Side-chain replacements in a minibinder against Q56419

The target was the protein with UniProt accession Q56419, and the starting design was a 104-residue minibinder.

Target sequence: MEGRTLEEVQEEVFKRHGVLVPKKELEDLAKALEEAGLLLTEKVEARLKEEEEKLKRERPMRLAGLSYPEGEREARAFLEAFRASYPGEGEEARVLLMPHLEPSRVPEVYGAALAALEKTPPPERIYLVGVAHRPLKEKAAALPVPFQTPFGPALPDLPALQALDALLPFELFNTPLAFREEHSLELPLFFLKGRFPEARVLPLLVARRSPELGEALKVVLRDFPGLLVLAVDLSHVGPRFGDTPLTRTLAEEARRRDLGFLERLAEGEPEAALAFLGANPTRIDGVEVVASLLPLLRERKGKVLAHRLDLEAPTLSAVGAGTLVL

Starting binder: SPIEEAKRLIEEAIRLAQEGREEEALEKLKEAIKILIENGASPEEVAEIAFRAAMELVRRGAPPELILRLVKEVARAAEEAGASPETVQKIAIEAYDRWREEVG

Folding the sequences together gives this model.
């Protein structure tokens, strides 16, 4: 407030509306607004604290009945339908890159991930690395609790999570509320838990590039072998993302950019993949995940199984999704 | 000397642990680590101290969770003494690797 007195406000109201509001009424209104603001803040803080305490025990499903079925039998039929949408064969994955975009928008891309999992021996644990859509207190975070799914709880691998935390120069267990609505973990987890019901999970989020995370994971994966999953989307283009309207030419450019990126990862050249995206700002959610995990991606060759640039005609925008095995 | 003070703190941490005063023992160890870092101890030297403390806990039948907590607390002490994130992580990884190599 620029320091106006109540008398100045009262005079301005009179000048605009022809009604003189007594000074006491303005003072009472100001007090009521301050009190309402304070009460709202306390109410929000109390609710957030309660939600945070719940997340220290478990992470419930948020997208059941919206993005995937609630019931286990329907959920299994859903998995089989997605597998059928990809007519190809998978390959064994030690590292799997898969999307976190709404599954119904890119069914064959998720189907390709399922095809890869069919060829993959059941792992003891899954390192599930998503993209934080809410701020984290640190560069990365984990939530060491069961994540509910229609196939039962995905149990955390507590020894591996504790080892990972011990090897980081920051606290890994730092922002429980960021997991509350995080679809980049929940959507891939549905598919992973459905195919590997016995695997424990390390649910991880990256907010900013963390080379330290990659170095620590290299050590932890050596001692706690498992499947590494990068749950990331690719290009984000068009007005919904602050760019010019999508044209056919721009869509083809985005598709080539996505595939060029994935192909360089598939050749075991993650630094070259990042450099290929160029110096321009990128709207690839997954770039921070790849940049954090370089030690785990170097010299690991594989194959691109699927890609789609999902067009959003109403917004003249698009999002890329792919499936890569290494 | 600062190194002699760090040794006395480590010896005191051992006595406190023997008396079942584990949290106090940890605080004395952390204080020793801070002194060593402030006086130019290398990451390897700090990791060696963490490793020796870890092996003492193994000898007493401590579970892996307690060893990992020890490694994390040594890393925190180094951070508090001003070590870079790279140095902090190097200490933690070296101490962890030595422990894993010794116990499998």
């Amino acid at each position: 407030m620029e320091g106006r007195t109540l008398e100045e406000v009262q005079e301005e109201v009179f000048k605009r509306h022809g009604v003189l509001v007594p000074k006491k009424e303005l003072e009472d209104l100001a007090k009521a607004l301050e009190e309402a603001g304070l009460l709202l803040t306390e109410k929000v803080e109390a609710r957030l604290k309660e939600e945070e305490e719940k997340l220290k025990r478990e992470r419930p499903m948020r997208l059941a009945g919206l993005s995937y079925p609630e019931g286990e039998r329907e959920a299994r039929a859903f998995l089989e339908a997605f597998r059928a949408s990809y007519p190809g064969e998978g390959e064994e994955a030690r590292v799997l890159l898969m999307p976190h975009l709404e599954p119904s928008r890119v069914p064959e891309v998720y189907g390709a991930a399922l095809a890869a999992l069919e060829k993959t021996p059941p792992p003891e644990r899954i390192y599930l690395v998503g993209v934080a859509h809410r701020p984290l207190k640190e560069k990365a975070a984990a939530l060491p609790v069961p994540f509910q799914t229609p196939f039962g709880p995905a149990l955390p691998d507590l020894p591996a999570l504790q080892a990972l935390d011990a090897l980081l120069p920051f606290e890994l267990f730092n922002t429980p509320l960021a997991f509350r609505e995080e679809h980049s973990l929940e959507l891939p987890l549905f598919f992973l838990k459905g195919r590997f019901p016995e695997a424990r999970v390390l649910p991880l989020l990256v907010a900013r590039r963390s080379p330290e995370l990659g170095e620590a994971l290299k050590v932890v994966l050596r001692d706690f072998p498992g499947l590494l999953v990068l749950a990331v989307d690719l290009s984000h283009v068009g007005p919904r993302f602050g760019d010019t309207p999508l044209t056919r030419t721009l869509a083809e450019e985005a598709r080539r950019r996505d595939l060029g990126f994935l192909e360089r990862l598939a050749e075991g050249e993650p630094e070259a993949a990042l450099a290929f995206l160029g110096a321009n700002p990128t709207r690839i959610d997954g770039v921070e995940v790849v940049a954090s995990l370089l030690p785990l991606l170097r010299e690991r060759k594989g194959k691109v199984l699927a890609h789609r640039l999902d067009l959003e005609a109403p917004t003249l925008s698009a999002v890329g999704a792919g499936t890569l095995v290494l | 000397s600062p190194i002699e003070e760090a040794k006395r703190l480590i010896e005191e941490a051992i006595r406190l642990a023997q008396e079942g005063r584990e949290e106090e023992a940890l605080e004395k160890l952390k204080e020793a680590i801070k002194i060593l870092i402030e006086n130019g101890a290398s990451p390897e030297e700090v990791a060696e101290i963490a490793f020796r403390a870890a092996m003492e806990l193994v000898r007493r039948g401590a579970p892996p969770e307690l060893i990992l907590r020890l490694v994390k607390e040594v890393a925190r002490a180094a951070e508090e003494a001003g070590a870079s994130p790279e140095t902090v992580q190097k200490i933690a990884i070296e101490a962890y690797d030595r422990w894993r190599e010794e116990v499998g």

The target's site comprised helical residues in the stretches Pro159 to Leu167 and Glu212 to Asp223, with loop residues including Leu168 to Glu171. Binder helices 4 and 5 faced it. Below, residues numbered up to 104 belong to the binder, and higher numbers to the target. Every structure and outcome here was computed, and none was measured. Each variant was made from, and compared with, the best design so far, called the reference.

1. For the Ile93→Val and Trp99→Ile variant, predicted affinity stayed about level, and the starting design remained the reference. On helix 5, Ile93 had rested against target Leu167 and Val219, which the shorter valine only grazed. Position 99, on the same helix, made no lasting target contact with either side chain. Lighter packing at 93 appeared tolerable in this combination.

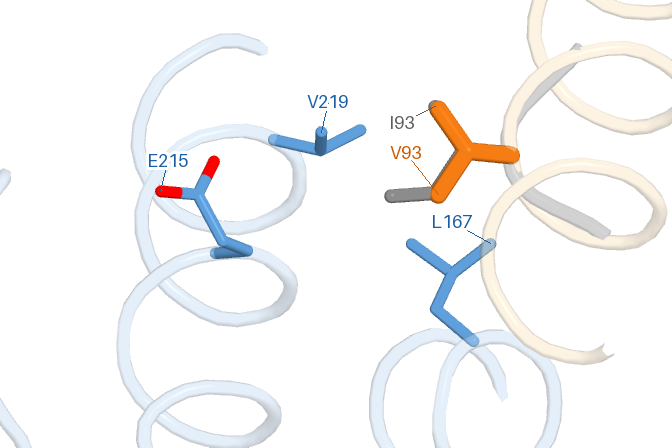
Ile93→Val near target Leu167, Glu215 and Val219, with the old side chain gray, the new one orange and target residues blue. Here and below, any dashes link polar atoms that lie close in one sampled model; the discussion ignores those that don't recur across predictions.

2. When introduced together, Val71→Ala and Trp99→Ile greatly impaired predicted binding and were discarded. Val71, on helix 4, had brushed target Ala166, whereas alanine made no stable contact. Binder Leu68 also lost its packing against Ala163 and Ala166, and Lys72 its packing against Ala166. Since Ile99 had been tolerated before, a plausible inference was that bulk at 71 helped seat helix 4.

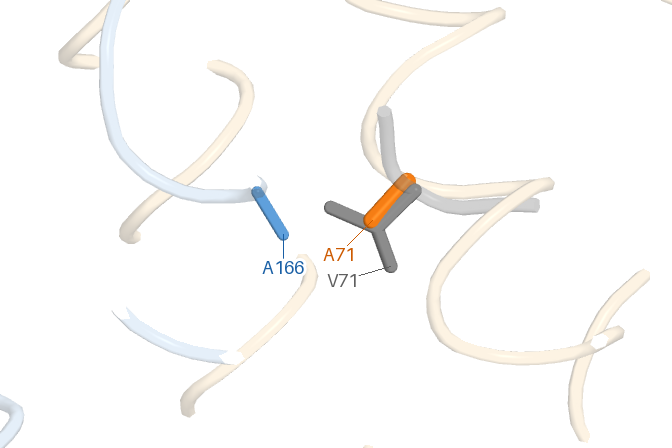
Val71→Ala beside target Ala166.

3. The Leu68→Tyr, Gln89→Arg and Trp99→Ile variant was predicted to be a far worse binder than the reference. Leu68, on helix 4, had lain against target Gln162, Ala163 and Ala166. Gln89, on helix 5, had hydrogen-bonded to the backbone of Leu167 and Glu212. The variant could not be placed reliably on the target. Either larger side chain may have fitted poorly, but their effects were inseparable.

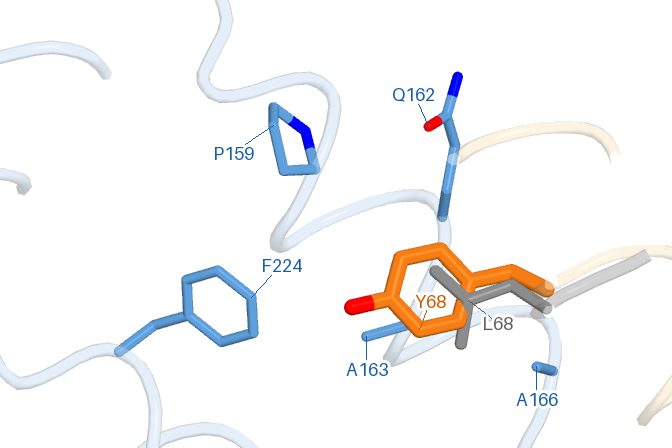
Leu68→Tyr among target Pro159, Gln162, Ala163, Ala166 and Phe224.

4. After Glu79→Lys and Trp99→Ile, predicted affinity was higher, and this variant became the reference. Glu79, on helix 4, had only skimmed target Pro169. Lysine, which can donate a hydrogen bond to a carbonyl oxygen, bonded to that residue's backbone. Ile99 still had no regular partner, and Leu68 lost its packing against Ala166. The new bond may have helped, although neither replacement was tested alone.

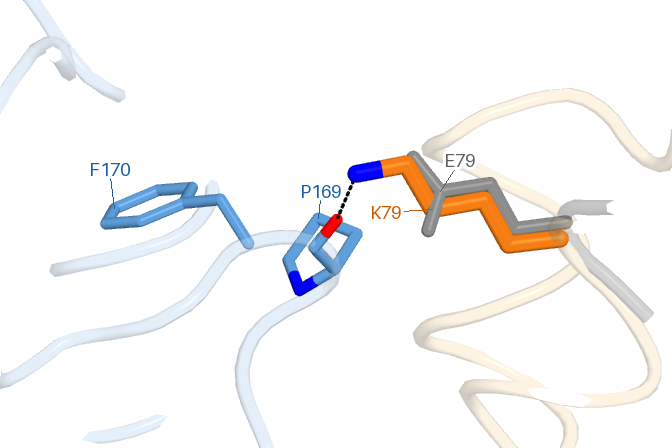
Glu79→Lys beside target Pro169 and Phe170.

5. The effect of Lys79→Glu and Ile93→Leu on modelled binding was roughly neutral, so the reference stood. The bond to target Pro169 disappeared, while leucine covered Leu167 and Val219 as isoleucine had. Either leucine offset the loss, or that bond contributed little.

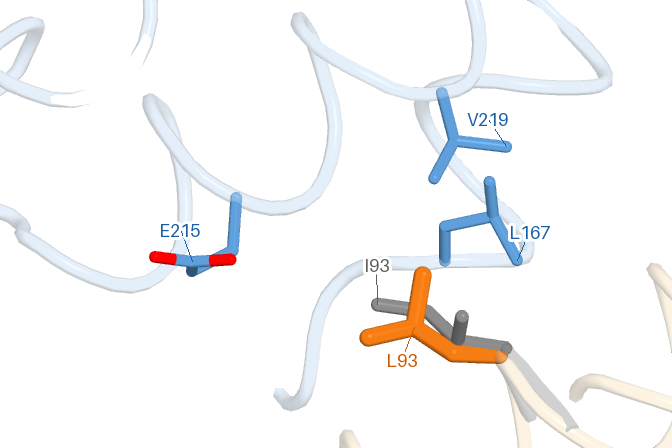
Ile93→Leu near target Leu167, Glu215 and Val219.

6. For the Lys79→Glu and Gln89→Phe variant, computed affinity fell sharply, and no dependable binding arrangement emerged. Glutamate at 79 had just been tolerated, which cast suspicion on position 89. A phenyl ring cannot reproduce glutamine's hydrogen bonds to the target backbone, and it may have been too bulky between Pro169 and Glu212.

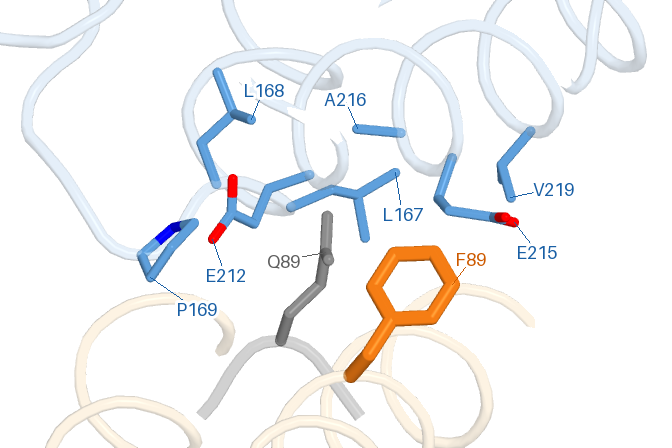
Gln89→Phe among target Leu167, Leu168, Pro169, Glu212 and neighboring residues.

7. When introduced into the reference, Ala75→Val and Lys79→Glu probably impaired predicted binding. Ala75, on helix 4, had no persistent target contact, whereas valine lightly met Ala166, Leu168 and Pro169. The binder shifted, losing the packing of Gln89 against Pro169 and Ile93 against Leu167, along with the Lys79 bond. The branched side chain may have nudged the helices out of position.

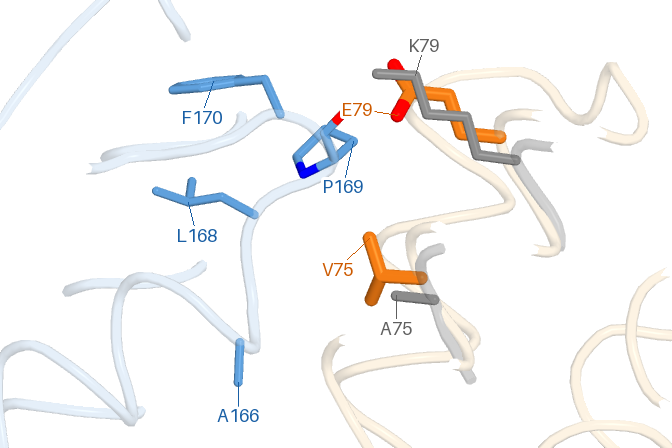
Ala75→Val and Lys79→Glu near target Ala166, Leu168, Pro169 and Phe170.

8. The Lys79→Glu and Val103→Trp variant was modelled as a much worse binder than the reference. Position 79 again gave up its bond to target Pro169, and neither side chain at 103, near the end of helix 5, engaged the target consistently. Binder Glu86 no longer lay near the similarly charged Glu212, which would ordinarily help. The contacts did not explain so large a decline.

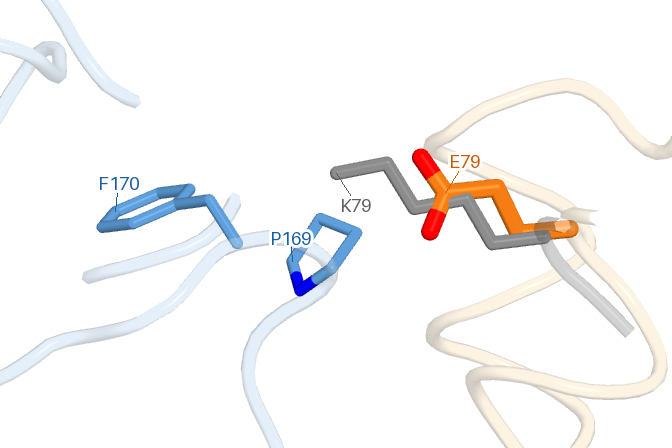
Lys79→Glu beside target Pro169 and Phe170.

9. After Lys79→Glu and Val103→Arg, expected affinity was far lower, and the reference again stood. Arginine found no stable partner. Beyond the lost Lys79 bond, Gln89 stopped packing against target Pro169 and Tyr96 against Asp223, although Leu68 regained Ala166. With both large residues at 103 faring badly, valine there may have supported the interface indirectly, through the binder's own structure.

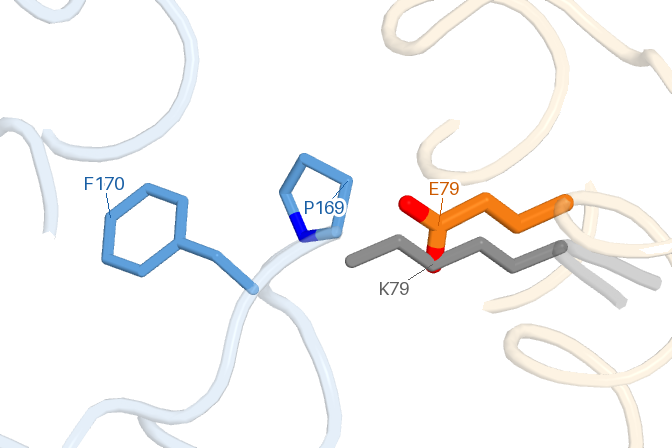
Lys79→Glu with target Pro169 and Phe170.

10. The predicted effect of Val71→Ile, Pro85→Arg and Asp97→Glu on binding was slightly favorable, and all three entered the reference. Ile71 settled against target Ala166, which valine had only brushed. On helix 5, Arg85 preserved proline's contact with Pro169 and reached the acidic Glu138 to form a salt bridge, while Glu97 kept aspartate's bridge to Arg222. Possible costs accompanied these gains: binder Arg100 now lay against the likewise positive Arg222, and Ile93 lost its packing against Val219.

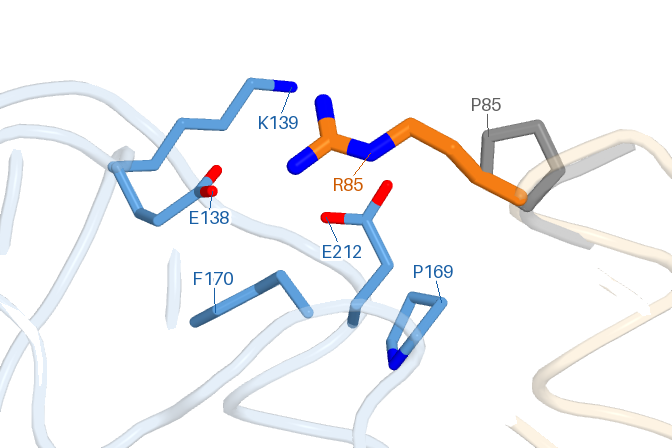
Pro85→Arg among target Glu138, Lys139, Pro169, Phe170 and Glu212.

11. For the Ala75→Gly, Arg85→Pro and Glu97→Asp variant, predicted affinity stayed about level, leaving the reference unchanged. The bridge to target Glu138 vanished, but Lys72 gained one to Glu171, Ile93 recovered Val219, and Arg100 moved off Arg222. Asp97 still paired with Arg222, and glycine, like alanine, made no lasting contact. Gains and losses may have cancelled.

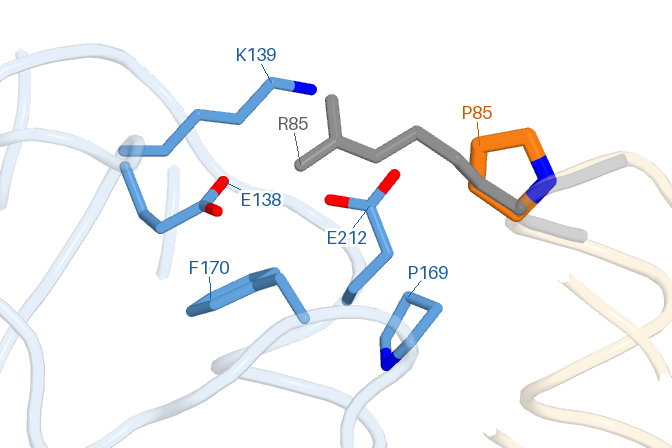
Arg85→Pro among target Glu138, Lys139, Pro169, Phe170 and Glu212.

12. When introduced alone, Lys72→His impaired computed binding and was not kept. From helix 4, lysine had formed a salt bridge with target Asp165 and hydrogen bonds to the backbone of Asp165, Leu168 and Phe170. Histidine retained the Asp165 backbone bond and added a hydrogen bond to Glu171, but lost the bridge and the bonds to the loop backbone. Leu68 also took over from Ile71 against Ala166. Being shorter and mostly uncharged, histidine seemed less suited to this cluster of oxygen atoms.

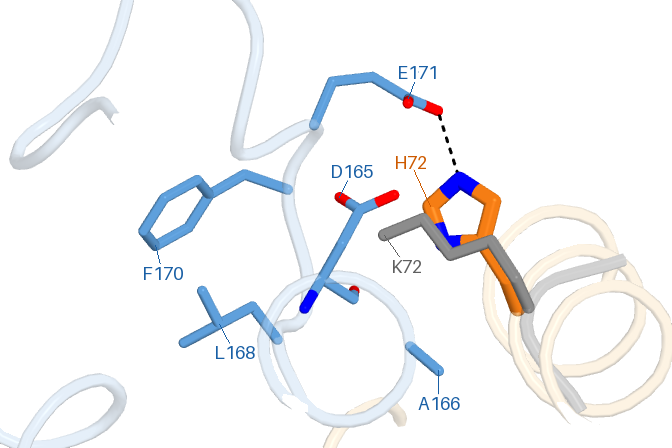
Lys72→His among target Asp165, Ala166, Leu168, Phe170 and Glu171.

13. The Ile71→Val and Ala75→Gly variant was a better predicted binder than the reference, and replaced it. Valine now lay against target Ala166 as isoleucine had, and position 75 remained without a steady partner, so the contacts offered no clear explanation. Smaller residues might have let helix 4 sit more comfortably, but neither replacement could be credited separately.

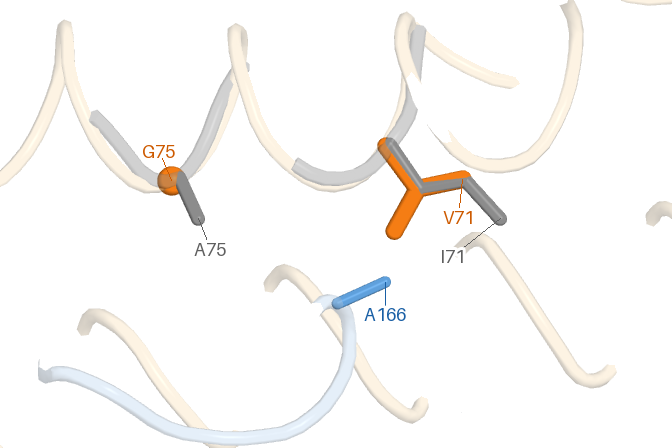
Ile71→Val and Ala75→Gly near target Ala166.

14. After Gln89→Lys and Glu97→Tyr, predicted affinity was much lower, and the binder's placement became uncertain. Lysine lacks the amide with which Gln89 had bonded to target Leu167 and Glu212, and tyrosine lacks the charge that had paired Glu97 with Arg222. Either loss could have been responsible.

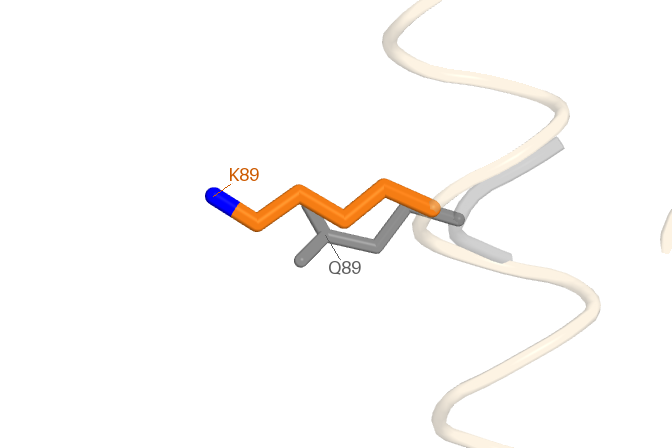
Gln89→Lys, with the old binder laid onto the new pose and no target residue near enough to be drawn.

Variant 13 was the best design overall, with a confidently modelled interface and far better predicted binding than the start. It carried Ala75→Gly, Glu79→Lys, Pro85→Arg, Asp97→Glu and Trp99→Ile.

Final binder: SPIEEAKRLIEEAIRLAQEGREEEALEKLKEAIKILIENGASPEEVAEIAFRAAMELVRRGAPPELILRLVKEVGRAAKEAGASRETVQKIAIEAYERIREEVG

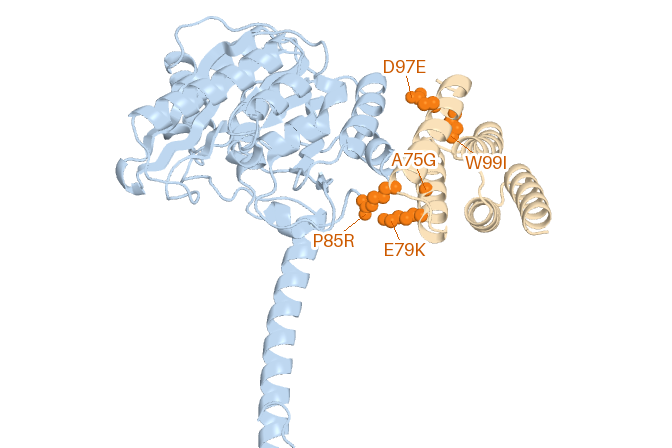
The final complex, with the target pale blue, the binder pale orange and side chains that differ from the start as orange spheres.

For this target, the predictions favored polar side chains that reached its backbone: lysine at binder position 72, which also paired with Asp165 and Glu171, and apparently glutamine at 89. Every variant replacing Gln89 fared far worse, although each carried other changes. Around these positions, the best design used nonpolar packing, with Leu68 against target Gln162 and Ala163, Val71 against Ala166, Val88 against Pro169, and Ala92, Ile93 and Tyr96 against Leu167. Valine and leucine also appeared acceptable at 93.

The favored design also matched charges, pairing binder Arg76 with target Glu171, Arg85 with Glu138, Glu97 with Arg222, and Arg100 with Asp223, although no bridge was shown to be essential. The predictions argued directly against histidine at 72. Less directly, from combined replacements, they favored keeping position 75 very small and avoiding alanine at 71 or a large side chain at 103.